Client: Which surface does this nanobody cover? Its target is the bacterial DNA-directed RNA polymerase subunit omega.

Target sequence: MRDDYIQNALKVITDPYILINVVSRRVKQLRLGHRPLVVSLEKMAPEDIALREIYEGKISYDLPTAGELARR

Starting nanobody: QVQLVESGGGLVQAGGSLRLSCAASRRIFSDSDVAWFRQAPGKEREFVAKINWFLGVKTYGDSVKGRFTISRDKGKNTVYLQMDSLKPEDTAVYYCAARDGFSPSTSEEDFDYWGQGTQVTVSS

This is the structural model for those sequences.
Amino acid sequence: MRDDYIQNALKVITDPYILINVVSRRVKQLRLGHRPLVVSLEKMAPEDIALREIYEGKISYDLPTAGELARR
Amino acid sequence: QVQLVESGGGLVQAGGSLRLSCAASRRIFSDSDVAWFRQAPGKEREFVAKINWFLGVKTYGDSVKGRFTISRDKGKNTVYLQMDSLKPEDTAVYYCAARDGFSPSTSEEDFDYWGQGTQVTVSS
Repeated sequence: MRDDYIQNALKVITDPYILINVVSRRVKQLRLGHRPLVVSLEKMAPEDIALREIYEGKISYDLPTAGELARR
Repeated sequence: QVQLVESGGGLVQAGGSLRLSCAASRRIFSDSDVAWFRQAPGKEREFVAKINWFLGVKTYGDSVKGRFTISRDKGKNTVYLQMDSLKPEDTAVYYCAARDGFSPSTSEEDFDYWGQGTQVTVSS
């Protein structure tokens, strides 16, 4: 798990316990085969994928889902 | 159920360092917070540090911030407390505690599993 990814995600979700819950939920989805919302040239752990999705603004699309998914 | 065993306590001179370990008798679940508390004679139990097992997010008490570092080793199912720049006021019994679920709480009543404690004595 990348510490720089955690620090960057905290810039978006500043409450650490909200961040923990968002990442935990997203990792469960990724392990069930849901498509990653970020592009990577190498294999990444689900935790790192979720953290990048948060930093790149992809998770905010999912959070009001009632919301909408912005991935393409 | 989780059972916690602390080790690494002892006698050390002021300015010295110690590393405490907290081993679980069974695998700590990924949805857990793990903390260190301490209690000096005649005082209430004080929060020292907490780590979220899943992401490794850390919280420190004000009196130890900058001197103590909490960490975990998932492969060994163990949490560590590195204590540097020790002072006589750090003398206490140190307890490892865990709870199921994630919470920002640092209150002892929110932790369900407790170790028996390990003594740390810092001489001047």

Consultant: It covers a largely helical, fairly hydrophobic patch. The binder's CDR2 loop lies against target M1, I20, V23, S24, V27 and E47, while CDR1 and CDR3 meet target Y17. Numbering is sequential along each chain, with no antibody scheme. All structures and outcomes here are computed rather than measured, so each verdict on binding is a prediction from a modelled interface.

Client: The first trial is F54L in CDR2, where the phenylalanine rests on target V23, S24, V27 and E47. What happens?

Consultant: Predicted affinity increases, and the edit is kept. Leucine retains those contacts except V27, and binder K74 gains a salt bridge with target E47. The smaller hydrophobic side chain may let the loop settle more comfortably.

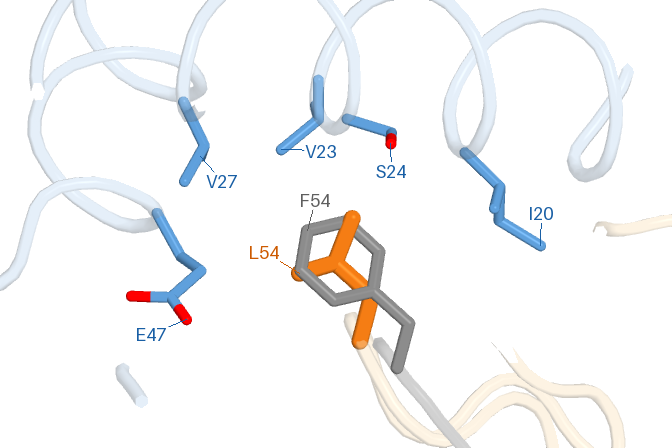
F54L beside target I20, V23, S24, V27 and E47, with the old side chain gray, the new one orange and target residues blue. The close-ups each come from a single predicted structure, whose polar contacts are dashed; only those that persist from model to model count as bonds in the text.

Client: In CDR3, binder F102 lies against target Y17 and I20. How does F102W fare?

Consultant: It is predicted to bind far worse than the best design so far, so F102 stays. No reliable bound arrangement emerges. Perhaps the larger indole ring cannot fit beside those target residues.

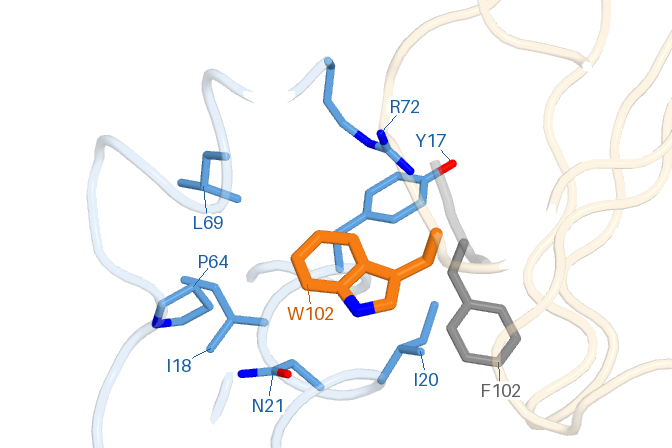
F102W with nearby target residues, including Y17, I20 and N21.

Client: What about L54A, at the leucine touching target V23, S24 and E47?

Consultant: Predicted affinity decreases sharply, and leucine stays. The binder cannot be placed with confidence, plausibly because a lone methyl group leaves too much of that surface uncovered.

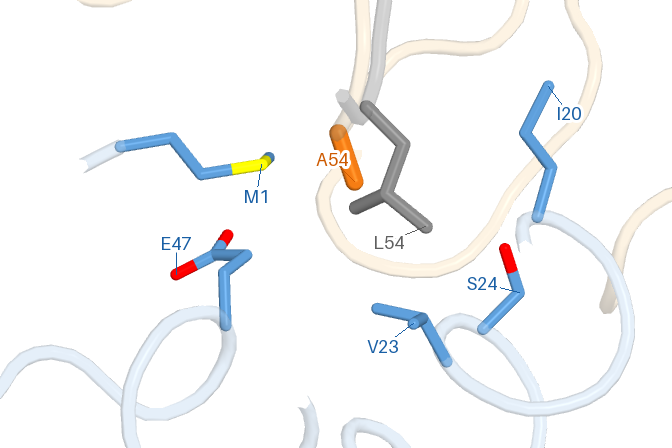
L54A facing target M1, I20, V23, S24 and E47.

Client: Next come N52V, G101F and F102A together. Binder N52 touches target I20, G101 has no steady partner, and F102 touches target Y17 and I20.

Consultant: The combination is superior by the score, and all three edits join F54L. The pose shifts: V52 and A102 meet target Y17, and F101 meets target R72. In CDR1, S30 gains a hydrogen bond to target E47, while D31 settles against target I20 and hydrogen-bonds to target S24. Binder D31 gives up its salt bridge with target K28, and D33 loses its hydrogen bond and packing with target Y17. The new seating may explain the gain, but no single edit can take the credit.

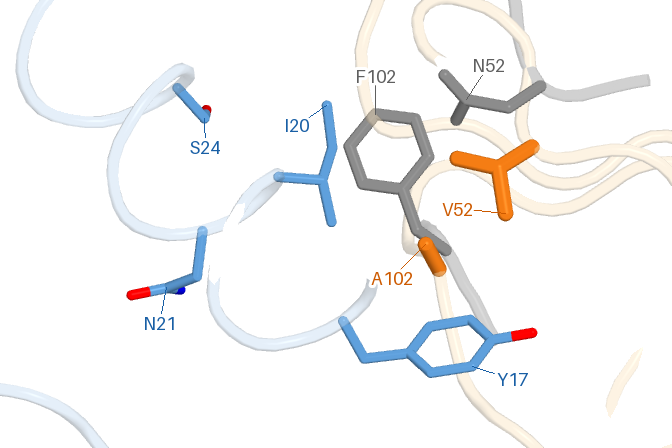
F102A and N52V near target Y17, I20, N21 and S24.

Client: In that pose, binder K50 hydrogen-bonds to target Y17, L54 touches target M1, I20 and E47, and A102 touches target Y17. What do K50Y, L54F and A102W do?

Consultant: This variant is predicted to bind much worse and is dropped. It has no dependable pose. Three added aromatics may crowd the interface, and the lysine's hydrogen bond may be missed, but these effects cannot be separated here.

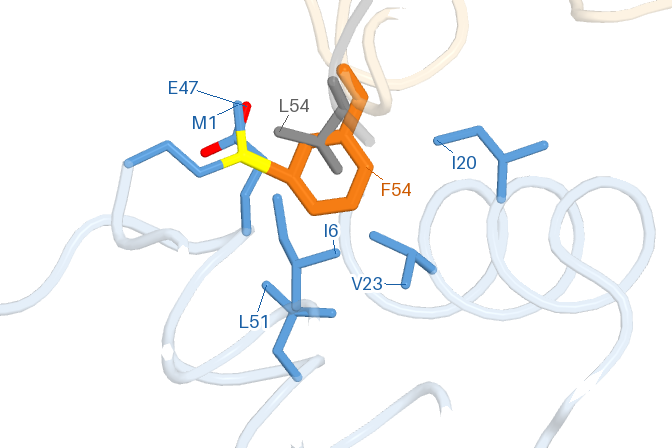
L54F among target M1, I6, I20, V23, E47 and L51.

Client: And T59I? That CDR2 threonine only grazes target Y17.

Consultant: By the score it is far inferior, so threonine remains. Isoleucine makes the same glancing contact, and the contacts do not explain the loss.

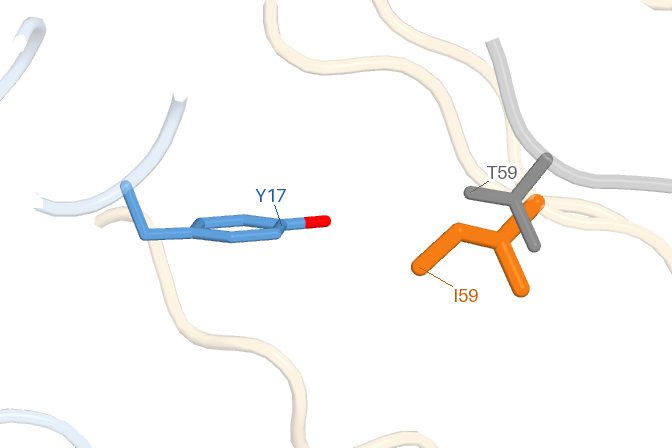
T59I next to target Y17.

Client: Binder F101 leans on target R72. What follows from F101I?

Consultant: Predicted affinity decreases, and phenylalanine is retained. Isoleucine still reaches target R72, but a flat aromatic ring may suit the arginine, or support the shape of CDR3, better than a branched chain does.

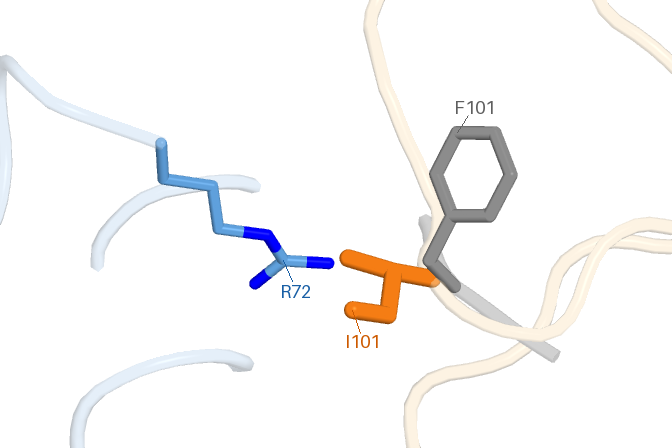
F101I alongside target R72.

Client: How about A102G, where the alanine touches target Y17?

Consultant: The design is predicted to bind far worse, so alanine stays. No trustworthy pose is found. Glycine removes the methyl group that meets the tyrosine and makes the backbone more flexible, and either change could unsettle CDR3.

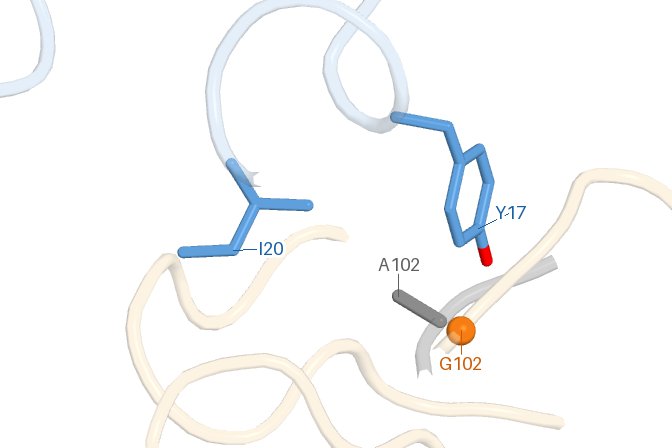
A102G with target Y17 and I20.

Client: Binder L55, in CDR2, sits among target I6, P16, L19 and I20. What does L55A do?

Consultant: It brings a large decrease in predicted affinity and is discarded. The binder's placement becomes uncertain. Leucine probably fills this nonpolar cluster and shields it from water, which alanine is too short to do.

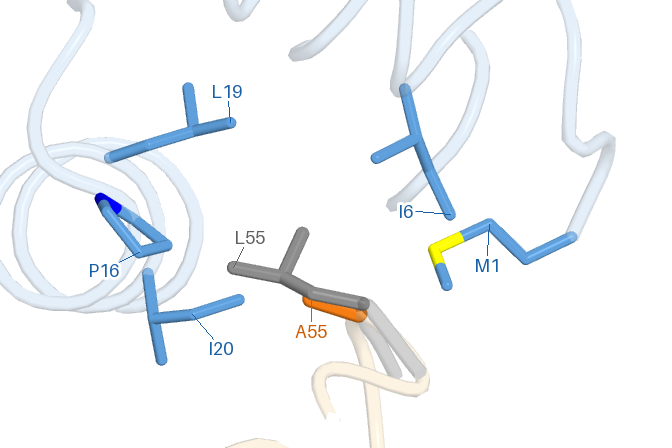
L55A amid target M1, I6, P16, L19 and I20.

Client: Back at the alanine against target Y17, what is the result of A102R?

Consultant: Arginine is far inferior by the score, and A102 is kept. There is no convincing pose to inspect, but a long, charged side chain is probably hard to accommodate where a methyl group lies against a ring.

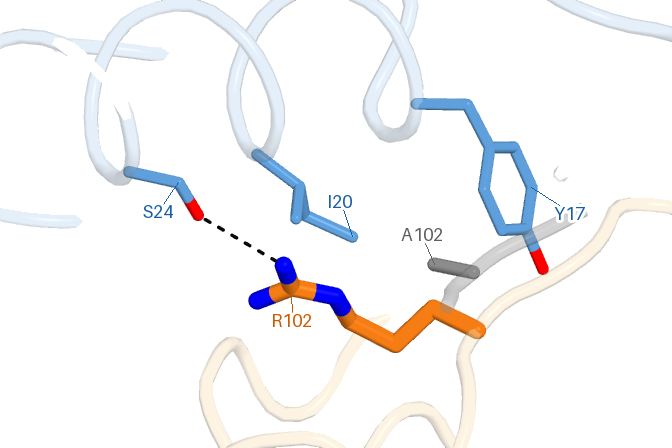
A102R near target Y17, I20 and S24.

Client: The next trial combines L54F, L55F and F101G. Beforehand, L54 touches target M1, I20 and E47; L55 touches target I6, P16, L19 and I20; and F101 touches target R72.

Consultant: Predicted affinity decreases greatly, and none of the edits is carried forward. The binder shifts, leaving F54 on target M1 and E47, F55 on target I20 and V23, and G101 without a stable contact. Binder V52 gains target I20, but D31 loses it, and binder K74 comes away from target M1. The departure of position 55 from its nonpolar cluster is a plausible cause, though any of the edits may contribute.

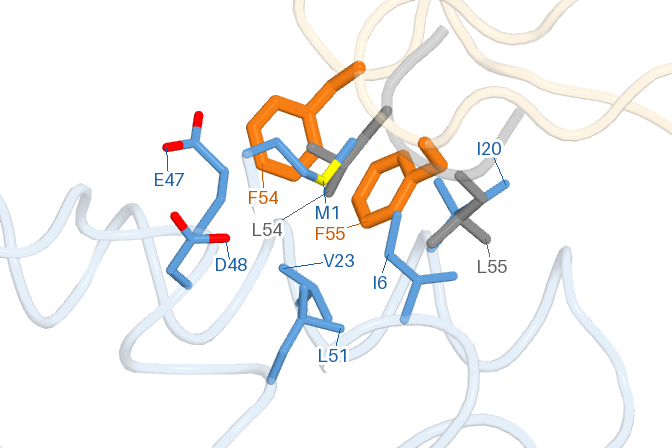
L55F and L54F with target residues including M1, I6, I20, V23 and E47.

Client: What if the leucine on target M1, I20 and E47 takes the edit L54K?

Consultant: Then the binder is predicted to bind much worse, and leucine stays. Although lysine could in principle pair with target E47, no reliable pose appears. The cost of burying a charge beside target M1 and I20 may outweigh any attraction.

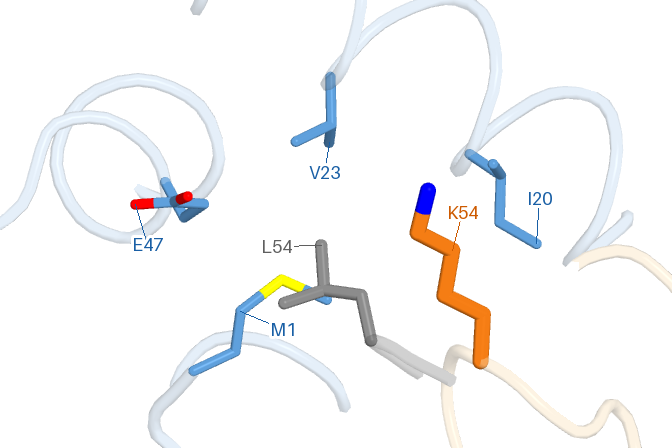
L54K beside target M1, I20, V23 and E47.

Client: And L54F alone, starting from those same contacts?

Consultant: It is inferior by the score to the best design so far, so it is set aside. The ring keeps target I20 and E47, loses target M1, and reaches target I6 and L51. Leucine beats phenylalanine both before and after the shift in pose, which suggests that shape matters more here than reach.

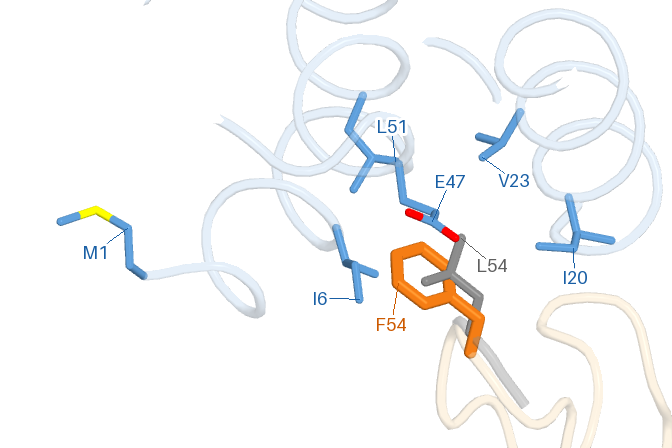
L54F surrounded by target M1, I6, I20, V23, E47 and L51.

Client: Binder V52 rests against target Y17. How does V52I turn out?

Consultant: It is predicted to bind better and becomes the best design so far. Isoleucine holds on to target Y17 and adds target P16 and I20. Its extra carbon seems to fill a hydrophobic gap along the helix while preserving valine's branched shape.

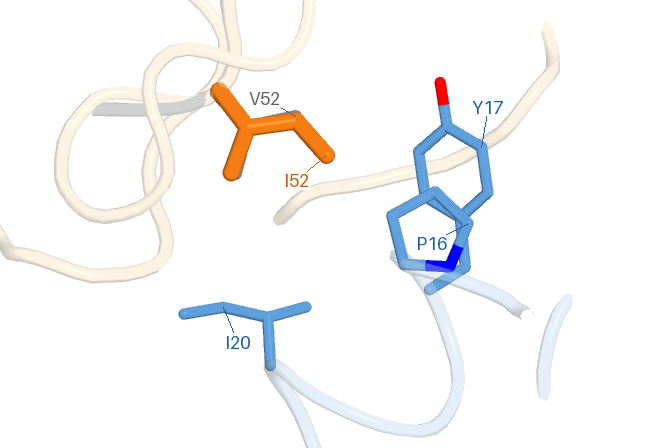
V52I facing target P16, Y17 and I20.

Client: In CDR1, D33 now has no lasting contact with the target. What about D33G?

Consultant: Predicted affinity is about the same, and aspartate stays. Glycine makes no steady contact either, which fits a position that has been out of the interface since the pose shifted.

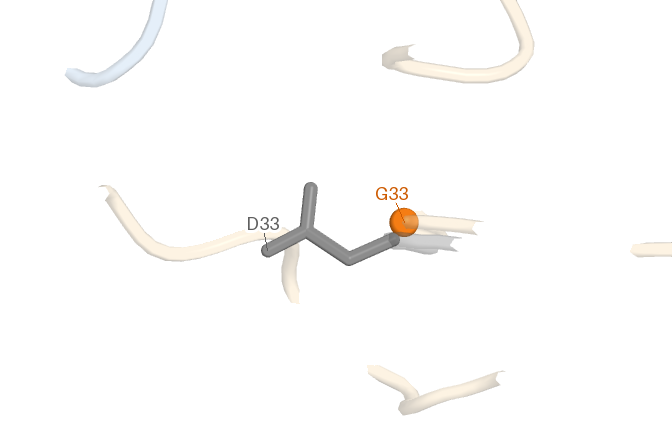
D33G, with no target residue close enough to be drawn.

Client: Binder S105, in CDR3, also lacks a steady partner. What does S105D change?

Consultant: The two designs are roughly level by the score, so serine remains. The aspartate finds no partner, and its charge probably stays in water.

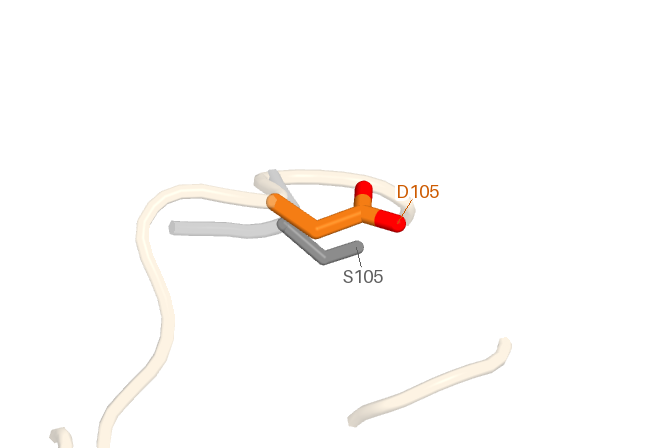
S105D, with no target residue near enough to show.

Client: Now take V57A, S105D and F111Y together. Binder V57 touches target P16, while S105 and F111 have no consistent target contact.

Consultant: Predicted binding is essentially unchanged, and the set is not adopted. A57 still meets target P16, D105 brushes target A70, and Y111 has no steady contact. Binder S30 gains packing against target E47, and T59 a hydrogen bond to target Y17. These additions may be worth little, or may offset a loss from the smaller side chain at 57.

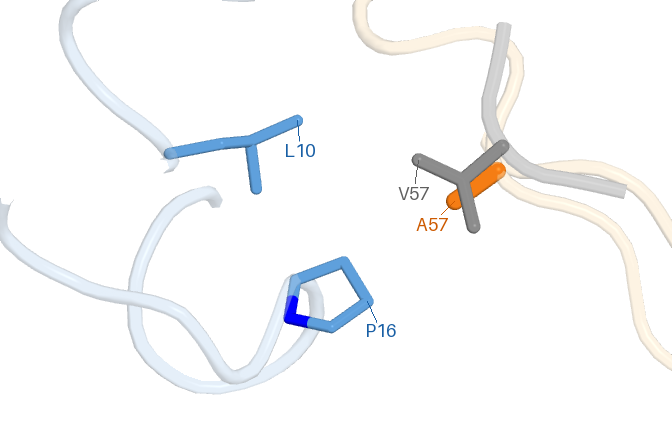
V57A near target L10 and P16.

Client: With I52 in place, binder F101 has no steady target contact. How does F101I do in this setting?

Consultant: It is predicted to bind worse, so phenylalanine stays. Isoleucine has no steady partner either, so direct contacts do not explain the difference. Since the edit loses with or without a contact to target R72, the ring may help shape CDR3.

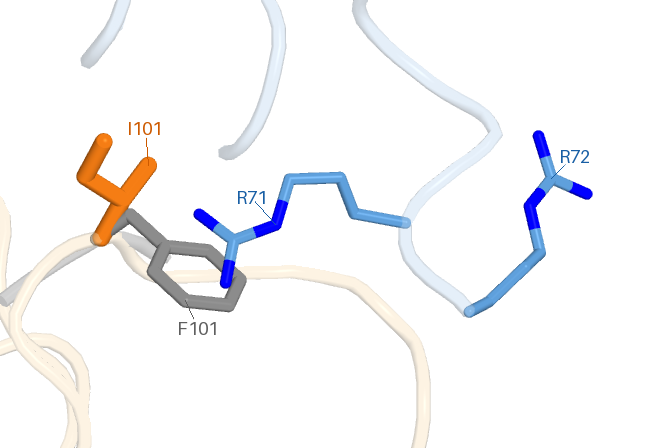
F101I with target R71 and R72.

Client: Which design comes out best overall?

Consultant: The one carrying N52I, F54L, G101F and F102A. It is predicted to bind far better than the start, and its interface is modelled with confidence.

Final nanobody: QVQLVESGGGLVQAGGSLRLSCAASRRIFSDSDVAWFRQAPGKEREFVAKIIWLLGVKTYGDSVKGRFTISRDKGKNTVYLQMDSLKPEDTAVYYCAARDFASPSTSEEDFDYWGQGTQVTVSS

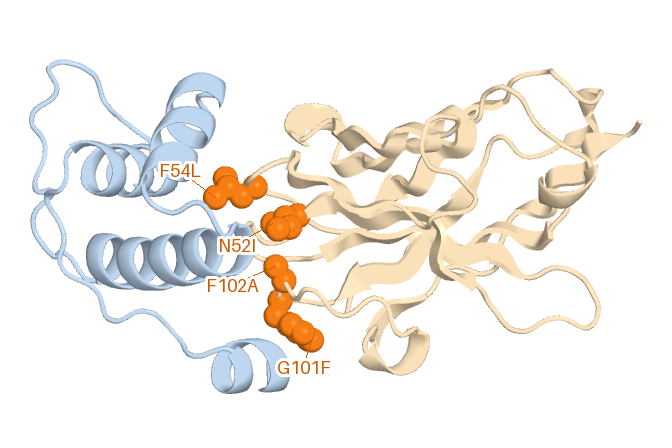
The whole final complex, with the target pale blue, the binder pale orange and side chains that differ from the start as orange spheres.

Client: So what does this target want from a binder?

Consultant: The predictions favor medium-sized aliphatic side chains in CDR2: isoleucine at 52 across target P16, Y17 and I20; leucine at 54 against target M1, I20 and E47; and leucine at 55 among target I6, P16, L19 and I20. Binder V57 borders this core at target P16. Around target Y17, the favored design packs A102 and P104 and offers a hydrogen bond from K50. Binder S30 and D31 add hydrogen bonds to target E47 and S24 respectively, though no trial isolates the value of these polar contacts.

The predictions also favor keeping binder F101 and T59, despite their scant contact with the target. They disfavor alanine, lysine or phenylalanine at 54, alanine at 55, and glycine, arginine or tryptophan at 102, while the edits tried at 33 and 105 make little difference. Overall, they favor a snug hydrophobic fit around target Y17 and I20, without gaps, excess bulk or new charges in the core.